# Fitting a minibinder to a glycerol-3-phosphate responsive antiterminator

The starting design is a 79-residue minibinder that rests two helices against its target, a glycerol-3-phosphate responsive antiterminator from Planctomycetia. All structures and outcomes here come from modelling, and none has been checked by experiment.

Target sequence: MKTGRQGRSLAVKQRRTRIAMDDCLVKKIIPYVEGGVGDSADLLAKASMVFLQAGELADIPETLEPFQRPPLAKVAVMLHLDLIHGLARDEAALRYIAELDRIDGIITVHQHLVSAARRHGLLTVVRLFIQDTRAVGRGIGVIEKSMPDAIEMLPSVAAIEVADRFQQLHIPRIAGGLIYNLNAIQRVLDSGCRAASTSNRELWGFNDR

Starting binder: GLSEAERKKKILEKLNEAFDLLDEINEVVEDEEKKKEYDDQMTVAARIFLAFMRGDYSEELLKEAEELVESAKKLKAKV

Co-folded model of the target and the binder:
Amino acid sequence: MKTGRQGRSLAVKQRRTRIAMDDCLVKKIIPYVEGGVGDSADLLAKASMVFLQAGELADIPETLEPFQRPPLAKVAVMLHLDLIHGLARDEAALRYIAELDRIDGIITVHQHLVSAARRHGLLTVVRLFIQDTRAVGRGIGVIEKSMPDAIEMLPSVAAIEVADRFQQLHIPRIAGGLIYNLNAIQRVLDSGCRAASTSNRELWGFNDR
Amino acid sequence: GLSEAERKKKILEKLNEAFDLLDEINEVVEDEEKKKEYDDQMTVAARIFLAFMRGDYSEELLKEAEELVESAKKLKAKV
Repeated sequence: MKTGRQGRSLAVKQRRTRIAMDDCLVKKIIPYVEGGVGDSADLLAKASMVFLQAGELADIPETLEPFQRPPLAKVAVMLHLDLIHGLARDEAALRYIAELDRIDGIITVHQHLVSAARRHGLLTVVRLFIQDTRAVGRGIGVIEKSMPDAIEMLPSVAAIEVADRFQQLHIPRIAGGLIYNLNAIQRVLDSGCRAASTSNRELWGFNDR
Repeated sequence: GLSEAERKKKILEKLNEAFDLLDEINEVVEDEEKKKEYDDQMTVAARIFLAFMRGDYSEELLKEAEELVESAKKLKAKV
């Protein structure tokens, strides 16, 4: 019988042990990190997963550097793929990301990348923008066709409003955008979402529970 | 010019129009070069929506949304 950690002791050592999406969602607040770690390492260390944005291709190694060592070495890192200048949105880029051997997965609006990311051992979060009722049907179709590991719905108030439409799909739901306080996070969780994502540093500290 | 409230409404209208066009393109696009063009337009749409959600209702963002709709129409005509 094989555990996830036994692979490291029995196989050629070449890659970081994969993490399951459920392990990434044990903490309910996902920091969305846009401007580097700065002096926030201790706050980020309280999370099980962060969403990470780099400005351009050349920034990726520097952006990842704080996550290579304590206190952030065990925090799961999901790279926001779509806004990185100079990085193609194709399988070669996904291979590059996987070979960096620190990025646990990607966040993208591009559902067609899900199968390729999975082939390279990357978790997938597909972003859904719920701006009106037509977007709900679109989002359900995206999930049914691509089967990502989780979805992130934006804005959070829309994710709460439409939660019943996504409940039967049995994919973990994350809500983001327009989250200003802990009450907003609680409403997200009460709607059945597994976590809330936020760039509001003041909220990152509340993962202690 | 348009008031801030009028700009907000119009940006959202253009984003909805762009997403509708991009959905139609996605249903039929097969050519790899056109798929790349579709991906680039989806990236632009996502950036505009995120800026809009953060409270950007500028004339610049409206112009970007209008240009996106025109680009999506051109791409749709090619697929």

The binder's first helix offers N16 to target Q131 and acidic side chains to target R134 and R138. Its second helix runs from target R89 and H110, across F129, to L154 and P155. Each step mutates the best design so far, called the parent sequence. Mutations always refer to the binder.

## The second helix and the target's R89 region

Q: What happens with D40->Q, R47->L and F49->Y together?

A: The predicted effect is negative, and the model cannot place the binder reliably. In the parent sequence, D40 forms a salt bridge with target R89, R47 grazes L83, and F49 lies against F129 and Q131. Any of the mutations could be responsible.

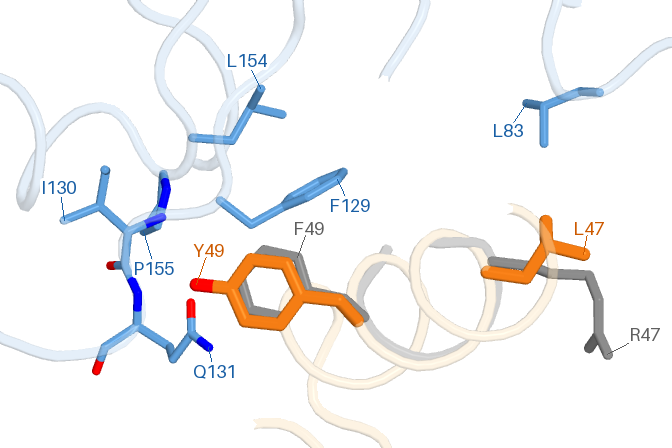
F49->Y and R47->L near target F129, Q131 and L83, with old side chains gray, new ones orange and target residues blue. The close-ups each come from a single predicted structure, whose polar contacts are dashed; the text follows the consensus of the predictions, so the two can differ.

Q: How do D20->E, M42->D and T43->F fare?

A: The design ranks far worse, again without a dependable pose. D20 had paired with target R134 and R138, M42 had covered V109 and H110, and T43 had hydrogen-bonded to R89 and H110. Their separate effects are unknown.

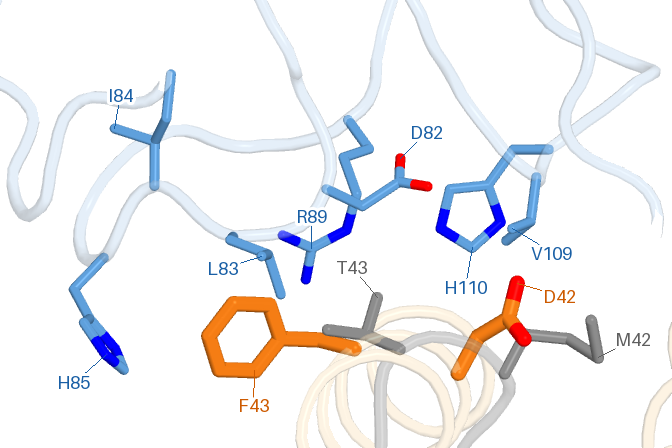
T43->F and M42->D near target R89, V109 and H110.

Q: What about T43->D alone?

A: Predicted affinity rises sharply, and this becomes the parent sequence. Aspartate keeps threonine's hydrogen bond to target H110 and makes a salt bridge with R89. That pairing probably outweighs having the target's negative D82 nearby.

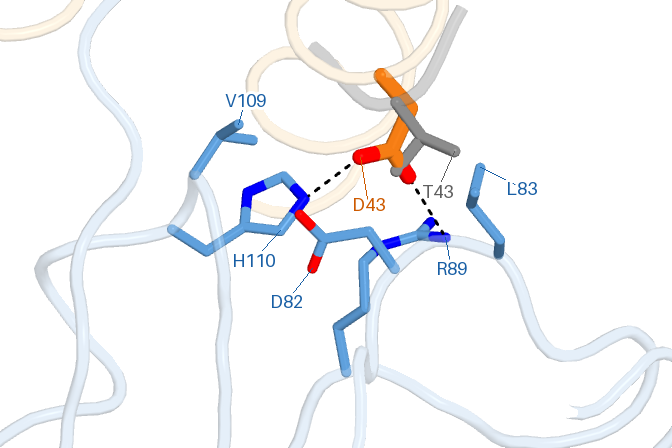
T43->D beside target D82, R89 and H110.

Q: What follows from D39->M and L50->M?

A: The design ranks better, and both are carried forward. M39 trades hydrogen bonds with target H110 and H112 for contact with R89, including a backbone hydrogen bond. Position 50 moves from target F129 to L154. Flexible methionines may fit these surfaces well, but neither can be credited alone.

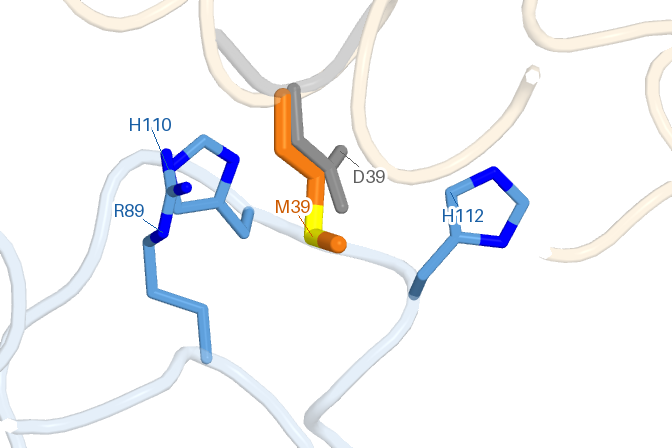
D39->M beside target R89, H110 and H112.

Q: And N16->L with D43->F?

A: The binder is predicted to bind much more weakly, in a different pose. L16 meets target Y180 instead of hydrogen-bonding to Q131, D132 and R138. F43 leaves R89 and H110 for the stretch from I130 to T133. Losing polar anchors on both helices plausibly lets the binder move.

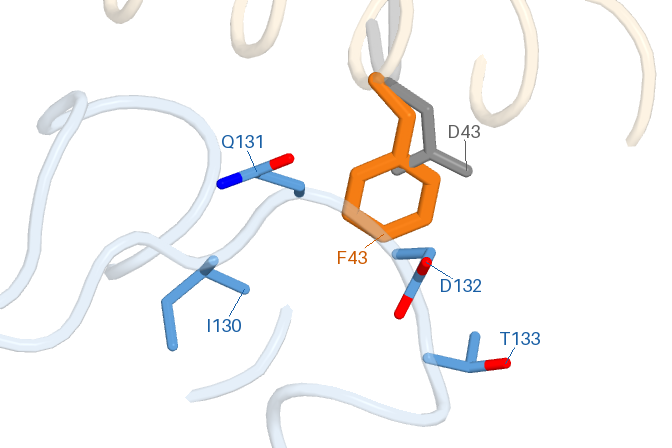
D43->F near target I130, Q131, D132 and T133, with the old binder laid onto the new pose.

## Around target F129

Q: How does the design respond to A46->L and F49->Y?

A: Predicted affinity falls steeply. A46 touched target F129, and leucine also reaches L83 and the charged D82, a possibly awkward neighbour for a hydrocarbon. Y49 hydrogen-bonds to the target's L154 backbone but gives up phenylalanine's packing against Q131, L154 and P155.

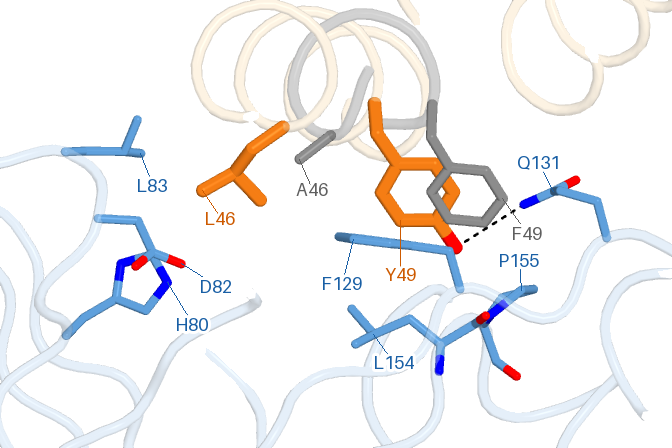
F49->Y and A46->L among target D82, L83, F129 and L154.

Q: What do F49->L and M53->D do?

A: The predicted effect is strongly negative. The smaller L49 retains target F129 and L154 but loses Q131 and P155. D53 exchanges methionine's packing on P155, G177 and L178 for a hydrogen bond to the L178 backbone. Thinner nonpolar coverage may explain the result.

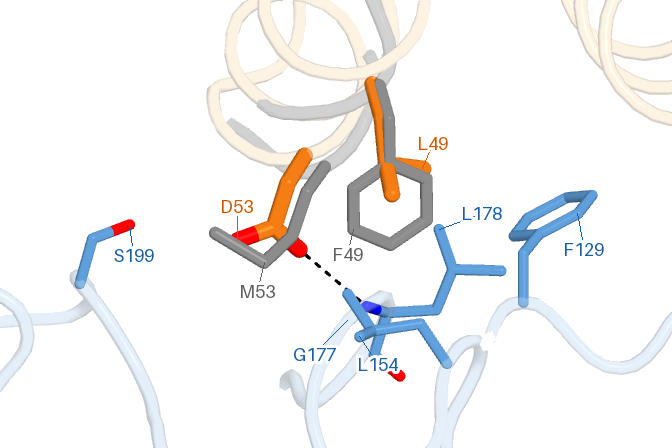
F49->L and M53->D near target F129, L154 and L178, with the old binder laid onto the new pose.

Q: What does A46->Q do by itself?

A: It ranks far worse, although glutamine adds hydrogen bonds to target H80, D82 and R127. Meanwhile, binder M50 loses target L154, and binder N16 loses its bond to R138. The longer side chain may disturb the fit of this parent sequence.

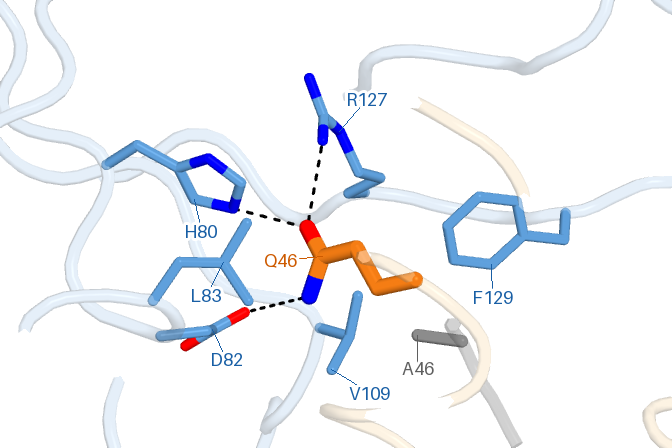
A46->Q among target H80, D82, R127 and F129.

## Along both helices

Q: What comes of M39->G with D43->W?

A: Predicted affinity drops heavily, and no reliable pose emerges. Both original residues engaged target R89 and H110. Glycine has no side chain and tends to loosen helices, while tryptophan replaces a small charge with a bulky ring, so either could contribute.

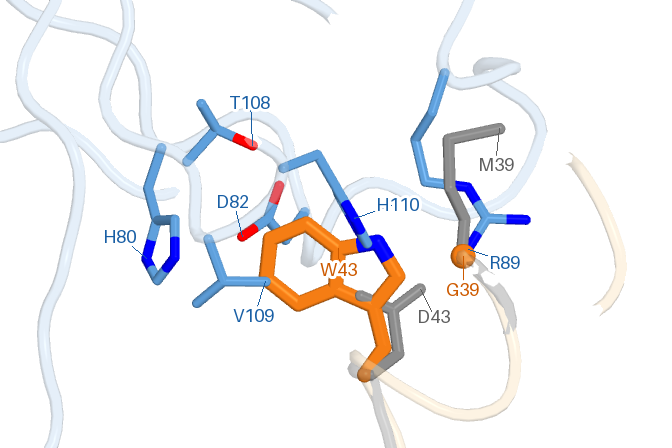
D43->W and M39->G near target D82, R89 and H110, with the variant laid onto the earlier pose.

Q: How about K8->I and N26->S?

A: The binder is predicted to bind more tightly, and both mutations join the parent sequence. Position 8 has no lasting target contact either way. N26 brushed target Q111 and H112, and serine brushes only Q111. These contacts do not explain the gain.

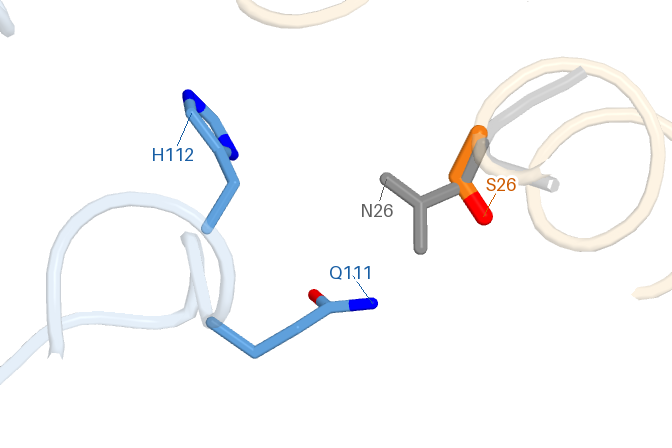
N26->S near target Q111 and H112.

Q: What is the effect of N16->F?

A: The design ranks much worse. Asparagine hydrogen-bonded to target D132 and R138 and touched R134, whereas phenylalanine only leans on Q131. A large nonpolar ring seems ill-suited to this polar patch.

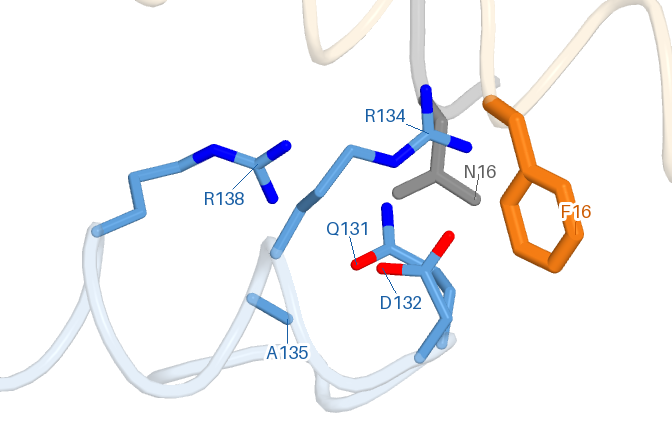
N16->F near target Q131, D132, R134 and R138.

Q: What happens when M39->E accompanies A46->Q?

A: The predicted effect is strongly negative. E39 replaces methionine's backbone bond to target R89 with a salt bridge and hydrogen-bonds to H112. Q46 again reaches target H80, D82 and R127, and binder M50 again loses L154. Added polar bonds evidently do not ensure a better overall fit.

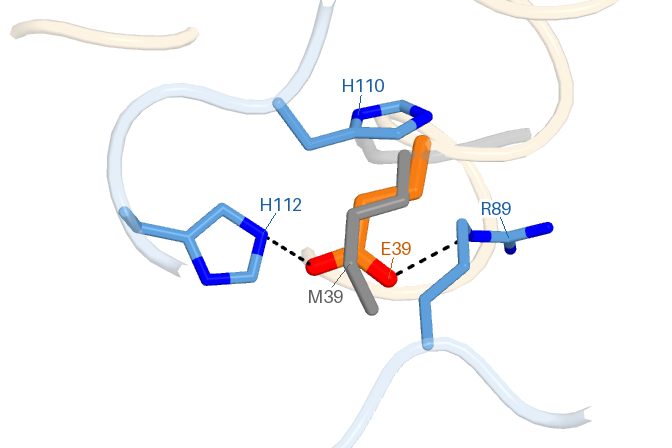
M39->E beside target R89, H110 and H112.

Q: How does M42->W turn out?

A: Predicted affinity falls a long way. Tryptophan keeps methionine's contact with target V109 and adds H110, while binder M53 loses target G177. The ring may be too bulky, though the contacts give no clear explanation.

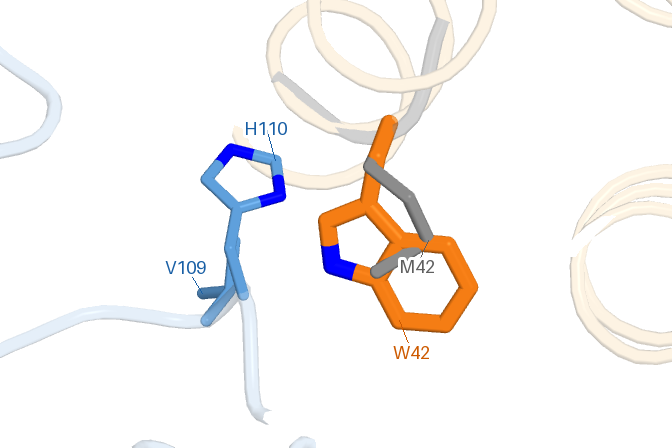
M42->W against target V109 and H110.

Q: What about M39->E, A46->Q and M53->D together?

A: The design ranks better, and all three enter the parent sequence. E39 pairs with target R89, Q46 bonds to H80, D82 and R127, and D53 gives up L154 and P155 while bonding to the L178 backbone. The pose shifts, and binder D23 gains bonds to target Q131 and R138.

Only M53->D separates this step from the unfavorable M39->E and A46->Q pair, yet it also appeared in a poor design with F49->L. Its value seems to depend on context, perhaps by letting the binder settle around Q46.

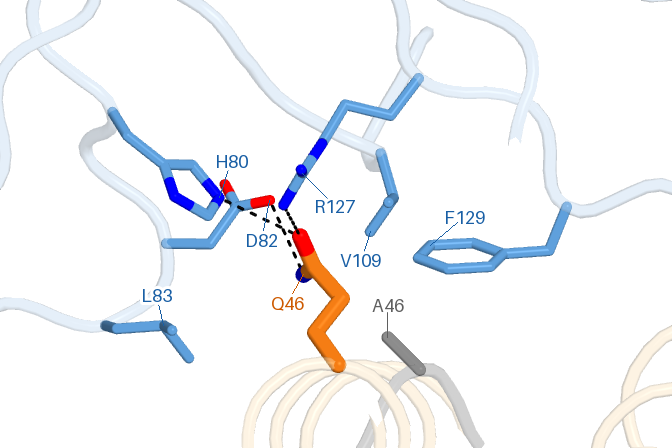
A46->Q among target H80, D82, V109, R127 and F129.

## The target's R134 edge, H80 region and L178 loop

Q: What do D20->V and E24->L change?

A: Predicted affinity stays about level, and the parent sequence is kept. Both salt bridges to target R134 disappear, but L24 lies against that arginine and binder E27 takes over the pairing. V20 also removes a like charge near target D132, so gains and losses may cancel.

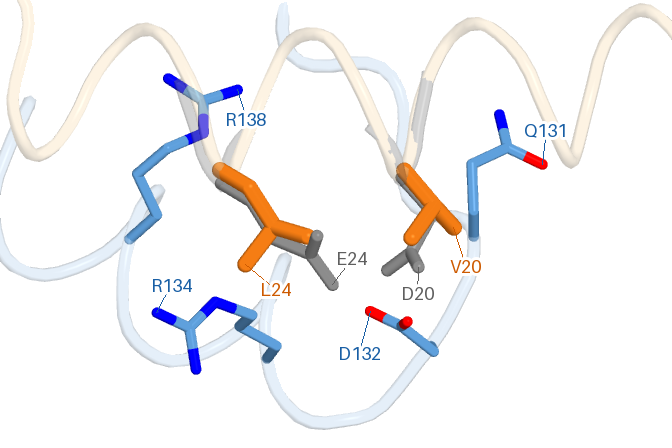
D20->V and E24->L near target D132, R134 and R138.

Q: What follows from Q46->R?

A: The design ranks far worse and has no trustworthy pose. Glutamine both donates and accepts hydrogen bonds, suiting target H80, D82 and R127. Arginine is longer and positive, so it probably crowds the site or repels R127.

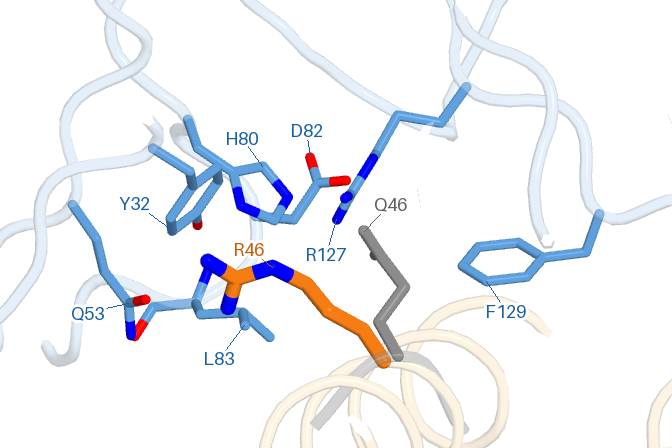
Q46->R near target H80, D82 and R127, with the variant laid onto the earlier pose.

Q: And N16->S with F52->Y?

A: The predicted effect is neutral, so neither is adopted. In this pose N16 merely rests on target Q131, which serine still grazes. Y52 contacts target L178 as phenylalanine did. Both conservative mutations appear tolerable.

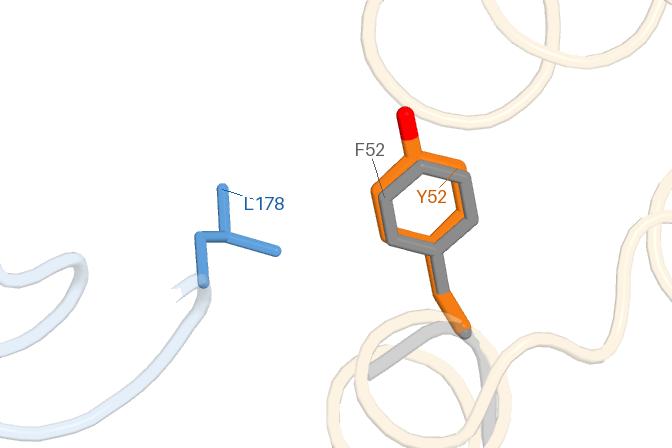
F52->Y beside target L178.

Q: How do F19->W and D43->V fare?

A: The binder is predicted to bind far more weakly. W19 preserves phenylalanine's contacts with target F129 and Q131. V43 still touches D82 but loses the R89 salt bridge and H110 hydrogen bond. That loss is the likelier cause, although tryptophan's bulk cannot be excluded.

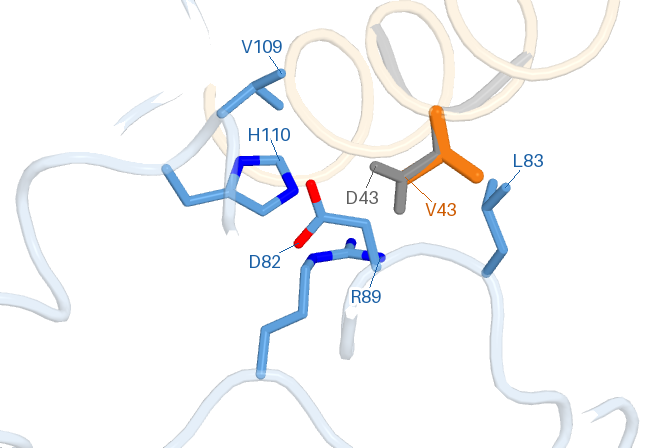
D43->V near target D82, R89 and H110.

## What this target wants

The best design carries K8->I, N26->S, D39->E, T43->D, A46->Q, L50->M and M53->D. It ranks far better than the start, with a confidently predicted interface.

Final binder: GLSEAERIKKILEKLNEAFDLLDEISEVVEDEEKKKEYEDQMDVAQRIFMAFDRGDYSEELLKEAEELVESAKKLKAKV

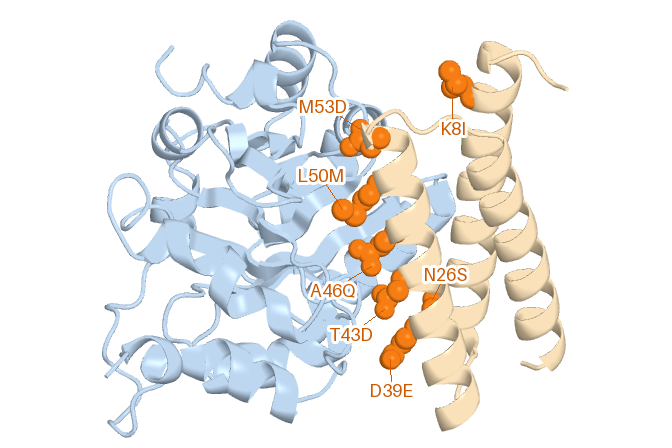
The whole final complex, with the target pale blue, the binder pale orange and side chains that differ from the start as orange spheres.

The predictions favor acidic residues facing target R89, most clearly binder D43, with E39 and D40 alongside. They favor keeping F19 and F49 over target F129, methionine at 42 against V109, and an aromatic at 52 beside L178. In the final pose, binder M50 covers target Y32, H80 and L83, while D23 pairs with R138.

Binder Q46 suits the target's H80, D82 and R127 cluster, but is favored only in combination with E39 and D53. Position 16 appears to prefer a small polar side chain, and the acids at 20 and 24 look replaceable.

The models argue against phenylalanine at 16, tryptophan at 42 and arginine at 46. Every design with a nonpolar residue at 43 or a replacement for F49 also ranks worse, though each carries other mutations too.